Designing a minibinder against a TnsA endonuclease N-terminal domain-containing protein

The starting design is a 64-residue minibinder with this sequence: QKKILEFAIIYEEGDYEIINHIRIEIEGNREIIYREIEVIDLDTGRRRRVRRFPVVRRRRRRRR

Its target is a TnsA endonuclease N-terminal domain-containing protein from Glaciecola sp., possibly just one domain of it: MLKHPLRSHFTSRFALLYAALLESKNSVLSYVPRPYKIAYQKTFYYPDVHVTTKKTRFVVDIVPASLSGNVKSAGPSIEEKNAFFSAVDISYKVITTKEIINKQIKAESWLDIVQRLYLARPIDTDFEYKTILTLCGYGKTNTTLYKILEDASELDIYRAEIALLRLVFDGRLKIDVSKHSFNHHTKVSAK

Modelled complex:
Amino acid sequence: MLKHPLRSHFTSRFALLYAALLESKNSVLSYVPRPYKIAYQKTFYYPDVHVTTKKTRFVVDIVPASLSGNVKSAGPSIEEKNAFFSAVDISYKVITTKEIINKQIKAESWLDIVQRLYLARPIDTDFEYKTILTLCGYGKTNTTLYKILEDASELDIYRAEIALLRLVFDGRLKIDVSKHSFNHHTKVSAK
Amino acid sequence: QKKILEFAIIYEEGDYEIINHIRIEIEGNREIIYREIEVIDLDTGRRRRVRRFPVVRRRRRRRR
């Protein structure tokens, strides 16, 4: 994962999938799983994720969809949590496990993308990055990864793929992984 | 009819533990937010408290 602290810990598979969805959003600058604890009425409440975006900060609790409306609460209510975070200019959101699973294909594709980018950290692809950006930057073209790599055939294909993923991560190129896993036929468009 | 919520946000920053003590008093459409930041040096155990001026806000109106 690229947008969170090195010592972060994910408490569940759903927290990991949600983090992958956060990694996919250009507006998200960083996030911290289990960011702090909140003392309230002789108990502690631990938010699931703190997210910082270009415009706002918000806190997320991930709850099982089967518990909506019937959640046993030993800690603060949703209304109280809204008040707590509002007092420090932070929005509060509840995300269900169903909402995360509905985007599982996208989340798993982005786990693959960020893993590839993490492994590629020592590889400098500035030349490939600029070359591909130039090839795509003049048009609002709807194309595929395969076609971009074909048009940039003078580049080393491994380095070109890394540069493409960097363009996607930076939000300069968009991919459609809503219904199909990430692959060479994935549709790509310029931002 | 006055509601009082008290909580503290607790985290570490470097060699310090930070406790942001917050008290929210809600009456009608008004909120008064009292804030006090406590800083604890983890090496020495020394504590400092800094009280801020209260913030007064109006709650957003809801339909009905």

The binder's first strand pairs with a target strand, with backbone hydrogen bonds from A8 to target A39 and from I10 to target K37. Binder L5 rests against target E80 and F84, F7 against target I38, Y40 and F84, and I9 against target Y36 and I38. Other strands meet a target helix: binder I24 covers its A83 and A87, I33 also contacts A87, and R57 hydrogen-bonds to its S86. However plausible they seem, all structures and binding effects here are computed, not measured.

1. The first variant changes the binder from L to Y at position 5 and I to V at position 33. Predicted affinity is essentially unchanged, and the starting design is retained. Y5 adds target A83 to the leucine's contacts, and V33 still reaches target A87. Binder K3 gains a salt bridge to target E79 while R57 loses a hydrogen bond to target S86, so gains and losses may cancel.

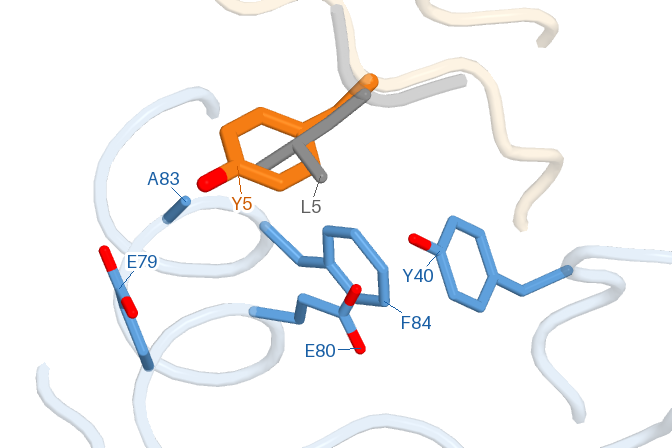
L to Y at position 5, with the old side chain gray, the new one orange, and target Y40, E79, E80, A83 and F84 blue. Here and below, any dashes link polar atoms that lie close in one sampled model; some don't hold up in repeat predictions, and the text doesn't count them.

2. With L to V at position 5 and I to Y at position 10, predicted affinity falls sharply. The shorter valine loses target E80 and F84. Y10 keeps its hold on target K37 and adds A39. Lost helix contact is a plausible cost, though the tyrosine may share the blame.

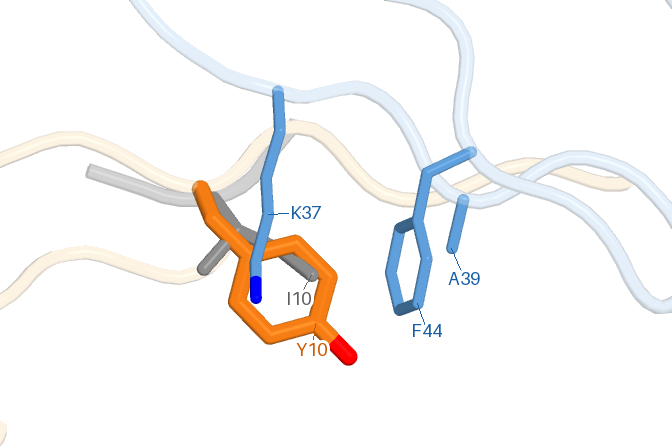
I to Y at position 10, beside target K37, A39 and F44.

3. Changing E to R at position 6 and I to L at position 10 is expected to reduce affinity. Either residue at position 6 only grazes target A39 and Y40, and L10 retains target K37 while adding A39. The contacts do not explain the decline; the reversed charge or leucine's weaker preference for strands may matter.

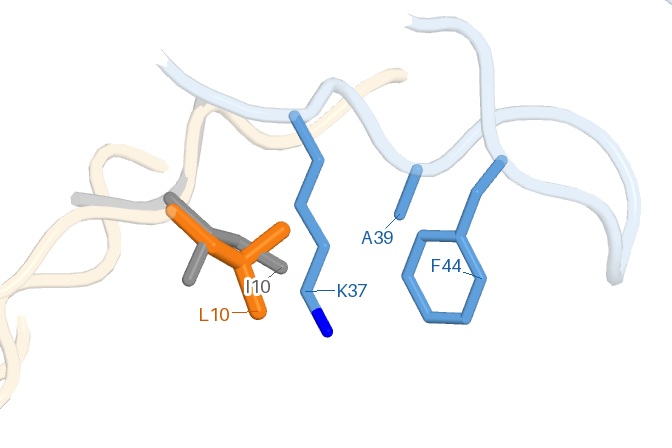
I to L at position 10, with target K37, A39 and F44.

4. This variant combines L to F at position 5 with I to V at position 10, and predicted affinity falls. F5 gives up target E80 and F84 and merely brushes Y40. V10 preserves the contacts with target K37, and binder Y11 settles against target Y36. A larger hydrophobic side chain, as at position 5 here, need not make more contact.

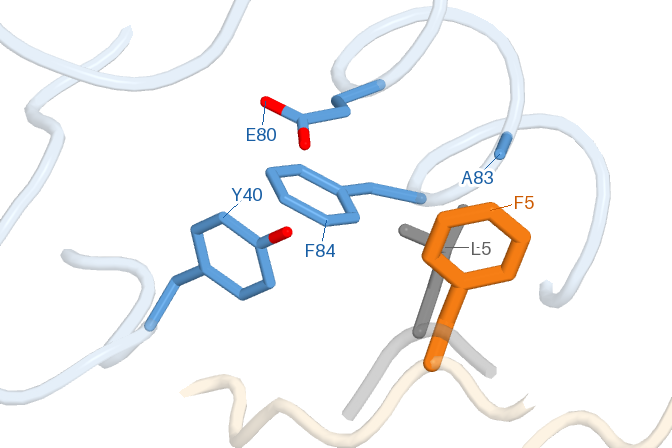
L to F at position 5, near target Y40, E80, A83 and F84.

5. After Y to D at position 11 and I to V at position 22, predicted affinity rises, and this becomes the best design so far. D11 lies against target Y36, which the tyrosine only skimmed. Position 22 stays marginal, near target A87, while binder L5 now meets target Y40. A smaller residue may fit better beside target Y36, but neither mutation is tested alone. Both carry forward.

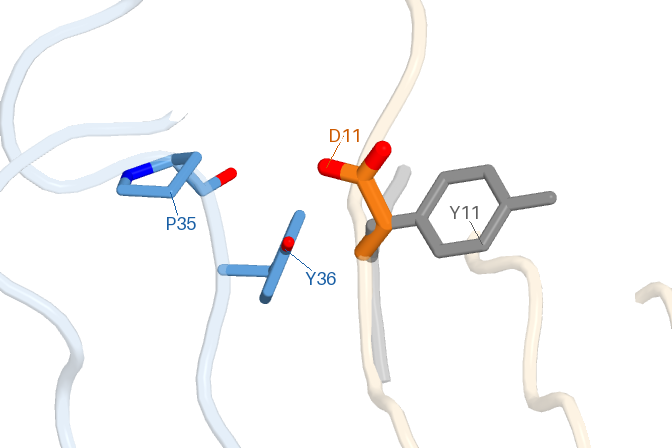
Y to D at position 11, beside target P35 and Y36.

6. Together, F to E at position 7, I to S at position 33 and R to W at position 63 are expected to reduce affinity greatly. The binder can no longer be placed reliably. F7 had sat among target I38, Y40 and F84, and I33 against target A87, whereas R63 had no lasting contact. Burying charged or polar groups against these nonpolar surfaces is probably costly.

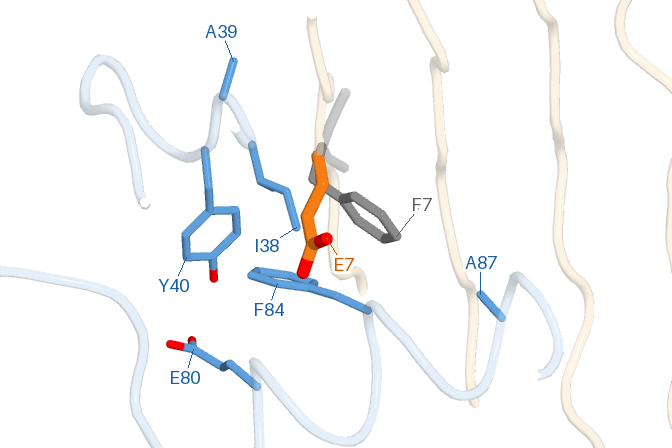
F to E at position 7, overlaid on the earlier pose, with target I38, Y40 and F84.

7. The mutations L to F at position 5 and F to W at position 7 make predicted affinity fall steeply. Position 5 trades target Y40 for E80, and W7 keeps target I38 and F84 but also loses Y40. Binder I9 loses a contact with target V88. The larger rings may disturb a closely fitted hydrophobic cluster.

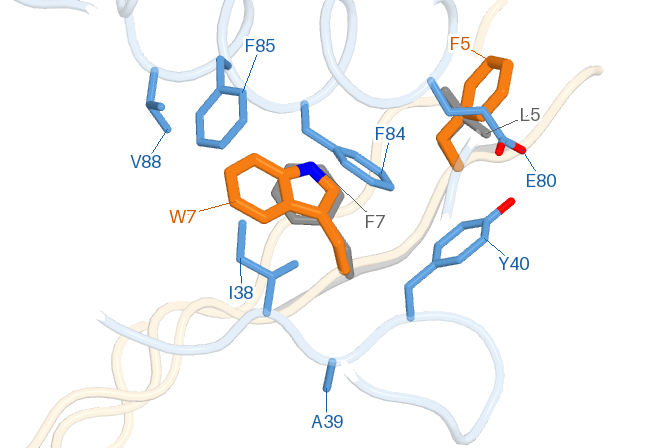
F to W at position 7 and L to F at position 5, among target I38, Y40, E80, F84 and V88.

8. Next come I to Y at position 10, I to F at position 24 and R to N at position 63. Predicted affinity falls markedly. Y10 adds target F44, F24 adds target F84, and position 63 still has no stable partner. Binder R57, however, loses its hydrogen bond to the target S86 backbone. The added bulk may shift the binder enough to outweigh the new contacts.

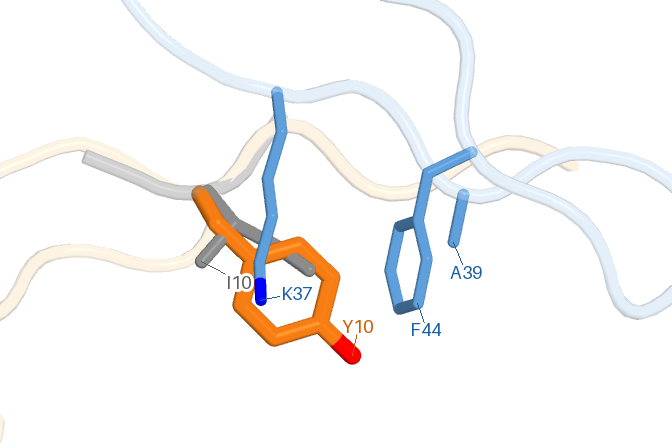
I to Y at position 10, shown with target K37, A39 and F44.

9. A variant with L to D at position 5, F to L at position 7 and I to D at position 10 is expected to reduce affinity severely. No dependable bound arrangement emerges. The original side chains covered target K37, I38, Y40 and F84. Aspartate is charged and a poor strand former, so both hydrophobic contact and strand pairing may suffer.

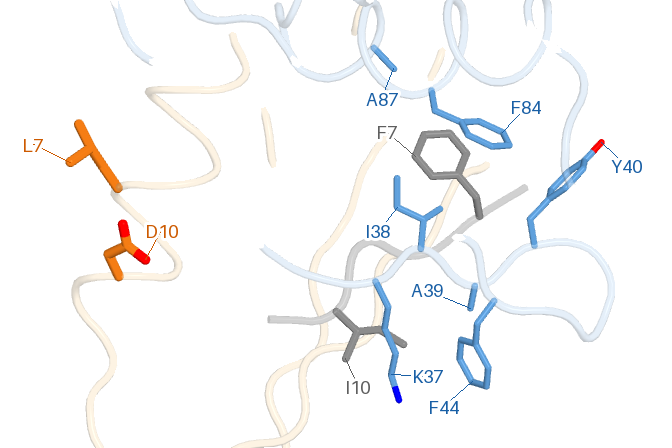
F to L at position 7 and I to D at position 10, overlaid on the earlier pose, with target K37, I38, Y40 and F84.

10. With L to K at position 5 and I to D at position 10, predicted affinity again falls sharply. The binder's placement is uncertain even with F7 intact. L5 had contacted target Y40, and I10 target K37. Although aspartate could attract that lysine, position 10 may be better served by a hydrophobic group lying along its carbon chain.

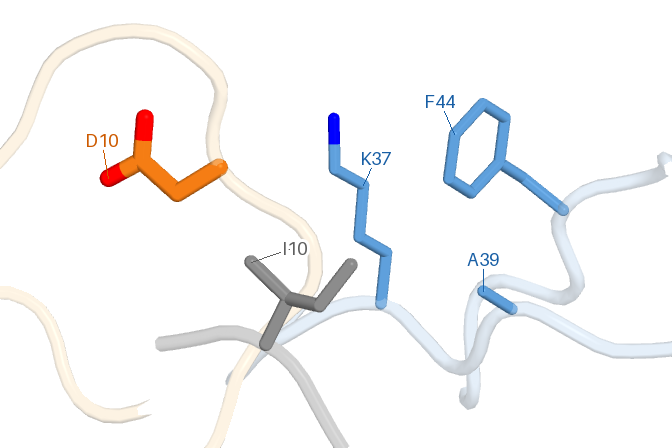
I to D at position 10, overlaid on the earlier pose, near target K37, A39 and F44.

11. Changing L to I at position 5, A to F at position 8 and I to R at position 26 is expected to enhance affinity. I5 contacts target F84 in place of Y40. F8 keeps the backbone hydrogen bond to target A39 and now also rests against that residue. R26 lightly brushes target E79 and A83, and binder R35 gains contact with target V88. Better packing along the paired strands may help, though no single mutation can be credited. All three carry forward in the new best design so far.

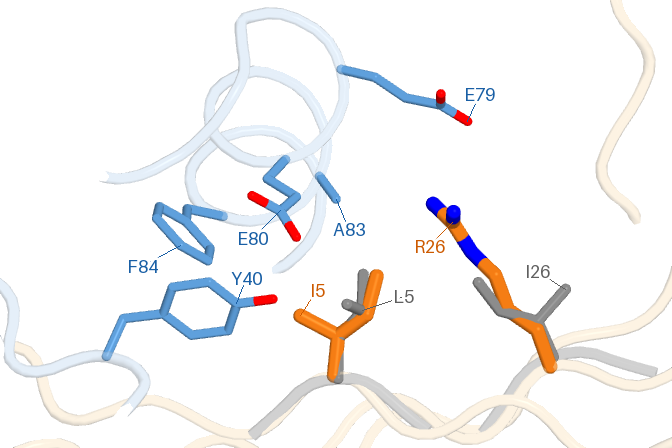
L to I at position 5 and I to R at position 26, with target Y40, E79, E80, A83 and F84.

12. When F to H at position 7 joins I to L at position 24, predicted affinity falls a long way. The modelled complex is too uncertain to interpret. Histidine is more polar than phenylalanine and probably suits target I38, Y40 and F84 less well, while leucine may alter the fit over target A83 and A87.

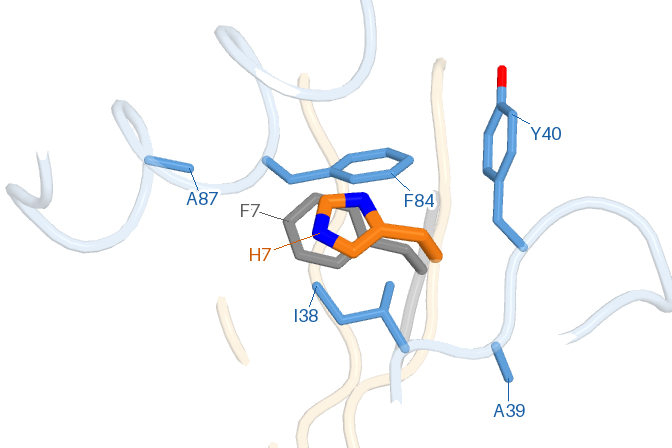
F to H at position 7, overlaid on the earlier pose, among target I38, Y40 and F84.

13. The combination of E to S at position 6, I to Y at position 9 and I to N at position 33 is expected to reduce affinity greatly. It yields no trustworthy placement. E6 was peripheral, but I9 nestled among target Y36, I38 and V88, where tyrosine may be too large. Asparagine also removes a nonpolar partner for target A87.

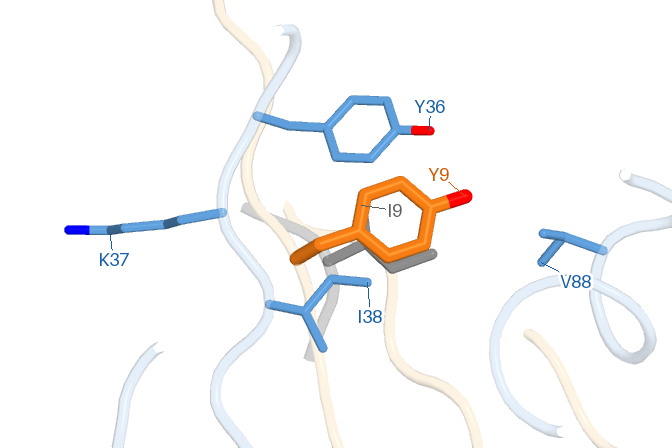
I to Y at position 9, overlaid on the earlier pose, with target Y36, K37, I38 and V88.

14. This variant carries F to Y at position 8, R to E at position 35 and R to Y at position 57. Predicted affinity falls steeply. Y8 preserves the contacts with target A39, but E35 hardly reaches target V88. Y57 loses the arginine's hydrogen bonds to target S86 and its salt bridge to target D89. These losses are the likelier cause, perhaps worsened by added negative charge in that region.

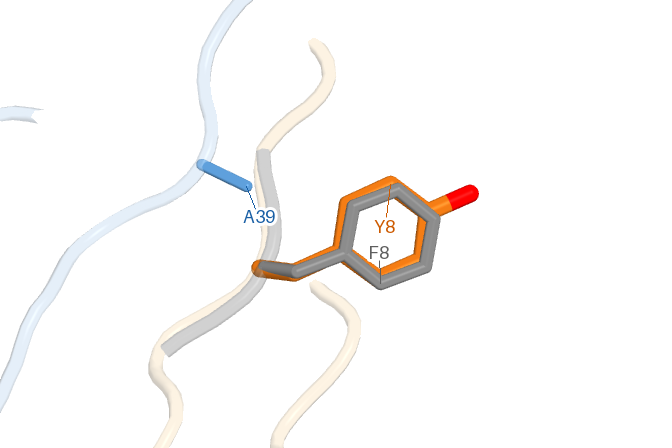
F to Y at position 8, beside target A39.

15. With F to L at position 8, I to S at position 10 and D to T at position 11, predicted affinity falls heavily. The binder has no well-defined position on the target. The replaced residues lay against target A39, K37 and Y36, respectively, so the strand pairing may need side-chain support as well as backbone hydrogen bonds.

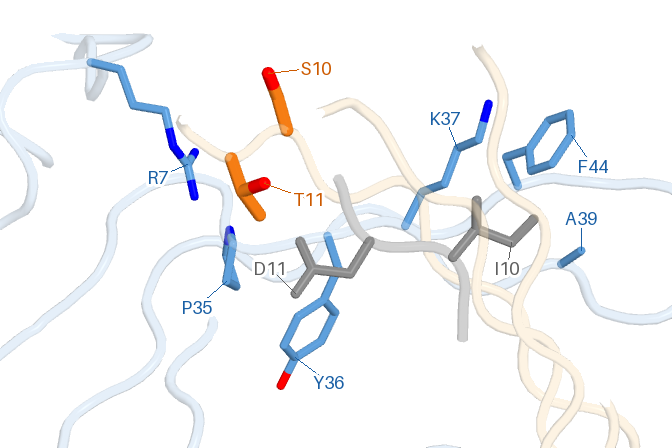
I to S at position 10 and D to T at position 11, overlaid on the earlier pose, with target Y36, K37, A39 and F44.

The best design overall is variant 11: QKKIIEFFIIDEEGDYEIINHVRIEREGNREIIYREIEVIDLDTGRRRRVRRFPVVRRRRRRRR

It differs from the start by I5, F8, D11, V22 and R26, and has higher predicted affinity and a confidently modelled interface.

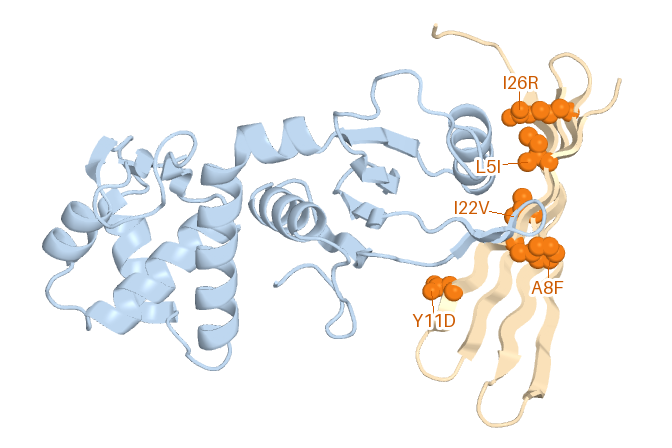
The final complex, with the target pale blue, the binder pale orange and the side chains changed from the start as orange spheres.

The predictions favor a binder that pairs a strand with target K37 and A39 through the backbone at positions 10 and 8, supported by isoleucine and phenylalanine side chains. They also favor closely fitted hydrophobic residues between the target's strand and helix: I5 against target F84, F7 among target I38, Y40 and F84, and I9 among target Y36, I38 and V88. Binder I24 and I33 cover the helix's alanines. Around the edge, the preferred design has a small D11 beside target Y36, R35 against target V88, and R57 bonding to target S86 and D89.

The predictions argue against polar residues at the hydrophobic positions, larger rings at positions 7, 9, 10 and 24, and removal of the arginines at positions 35 and 57. Every variant that replaces binder F7 or I10 has lower predicted affinity. Because mutations always come in groups, these preferences remain inferences, but they suggest that a close fit matters more here than extra bulk.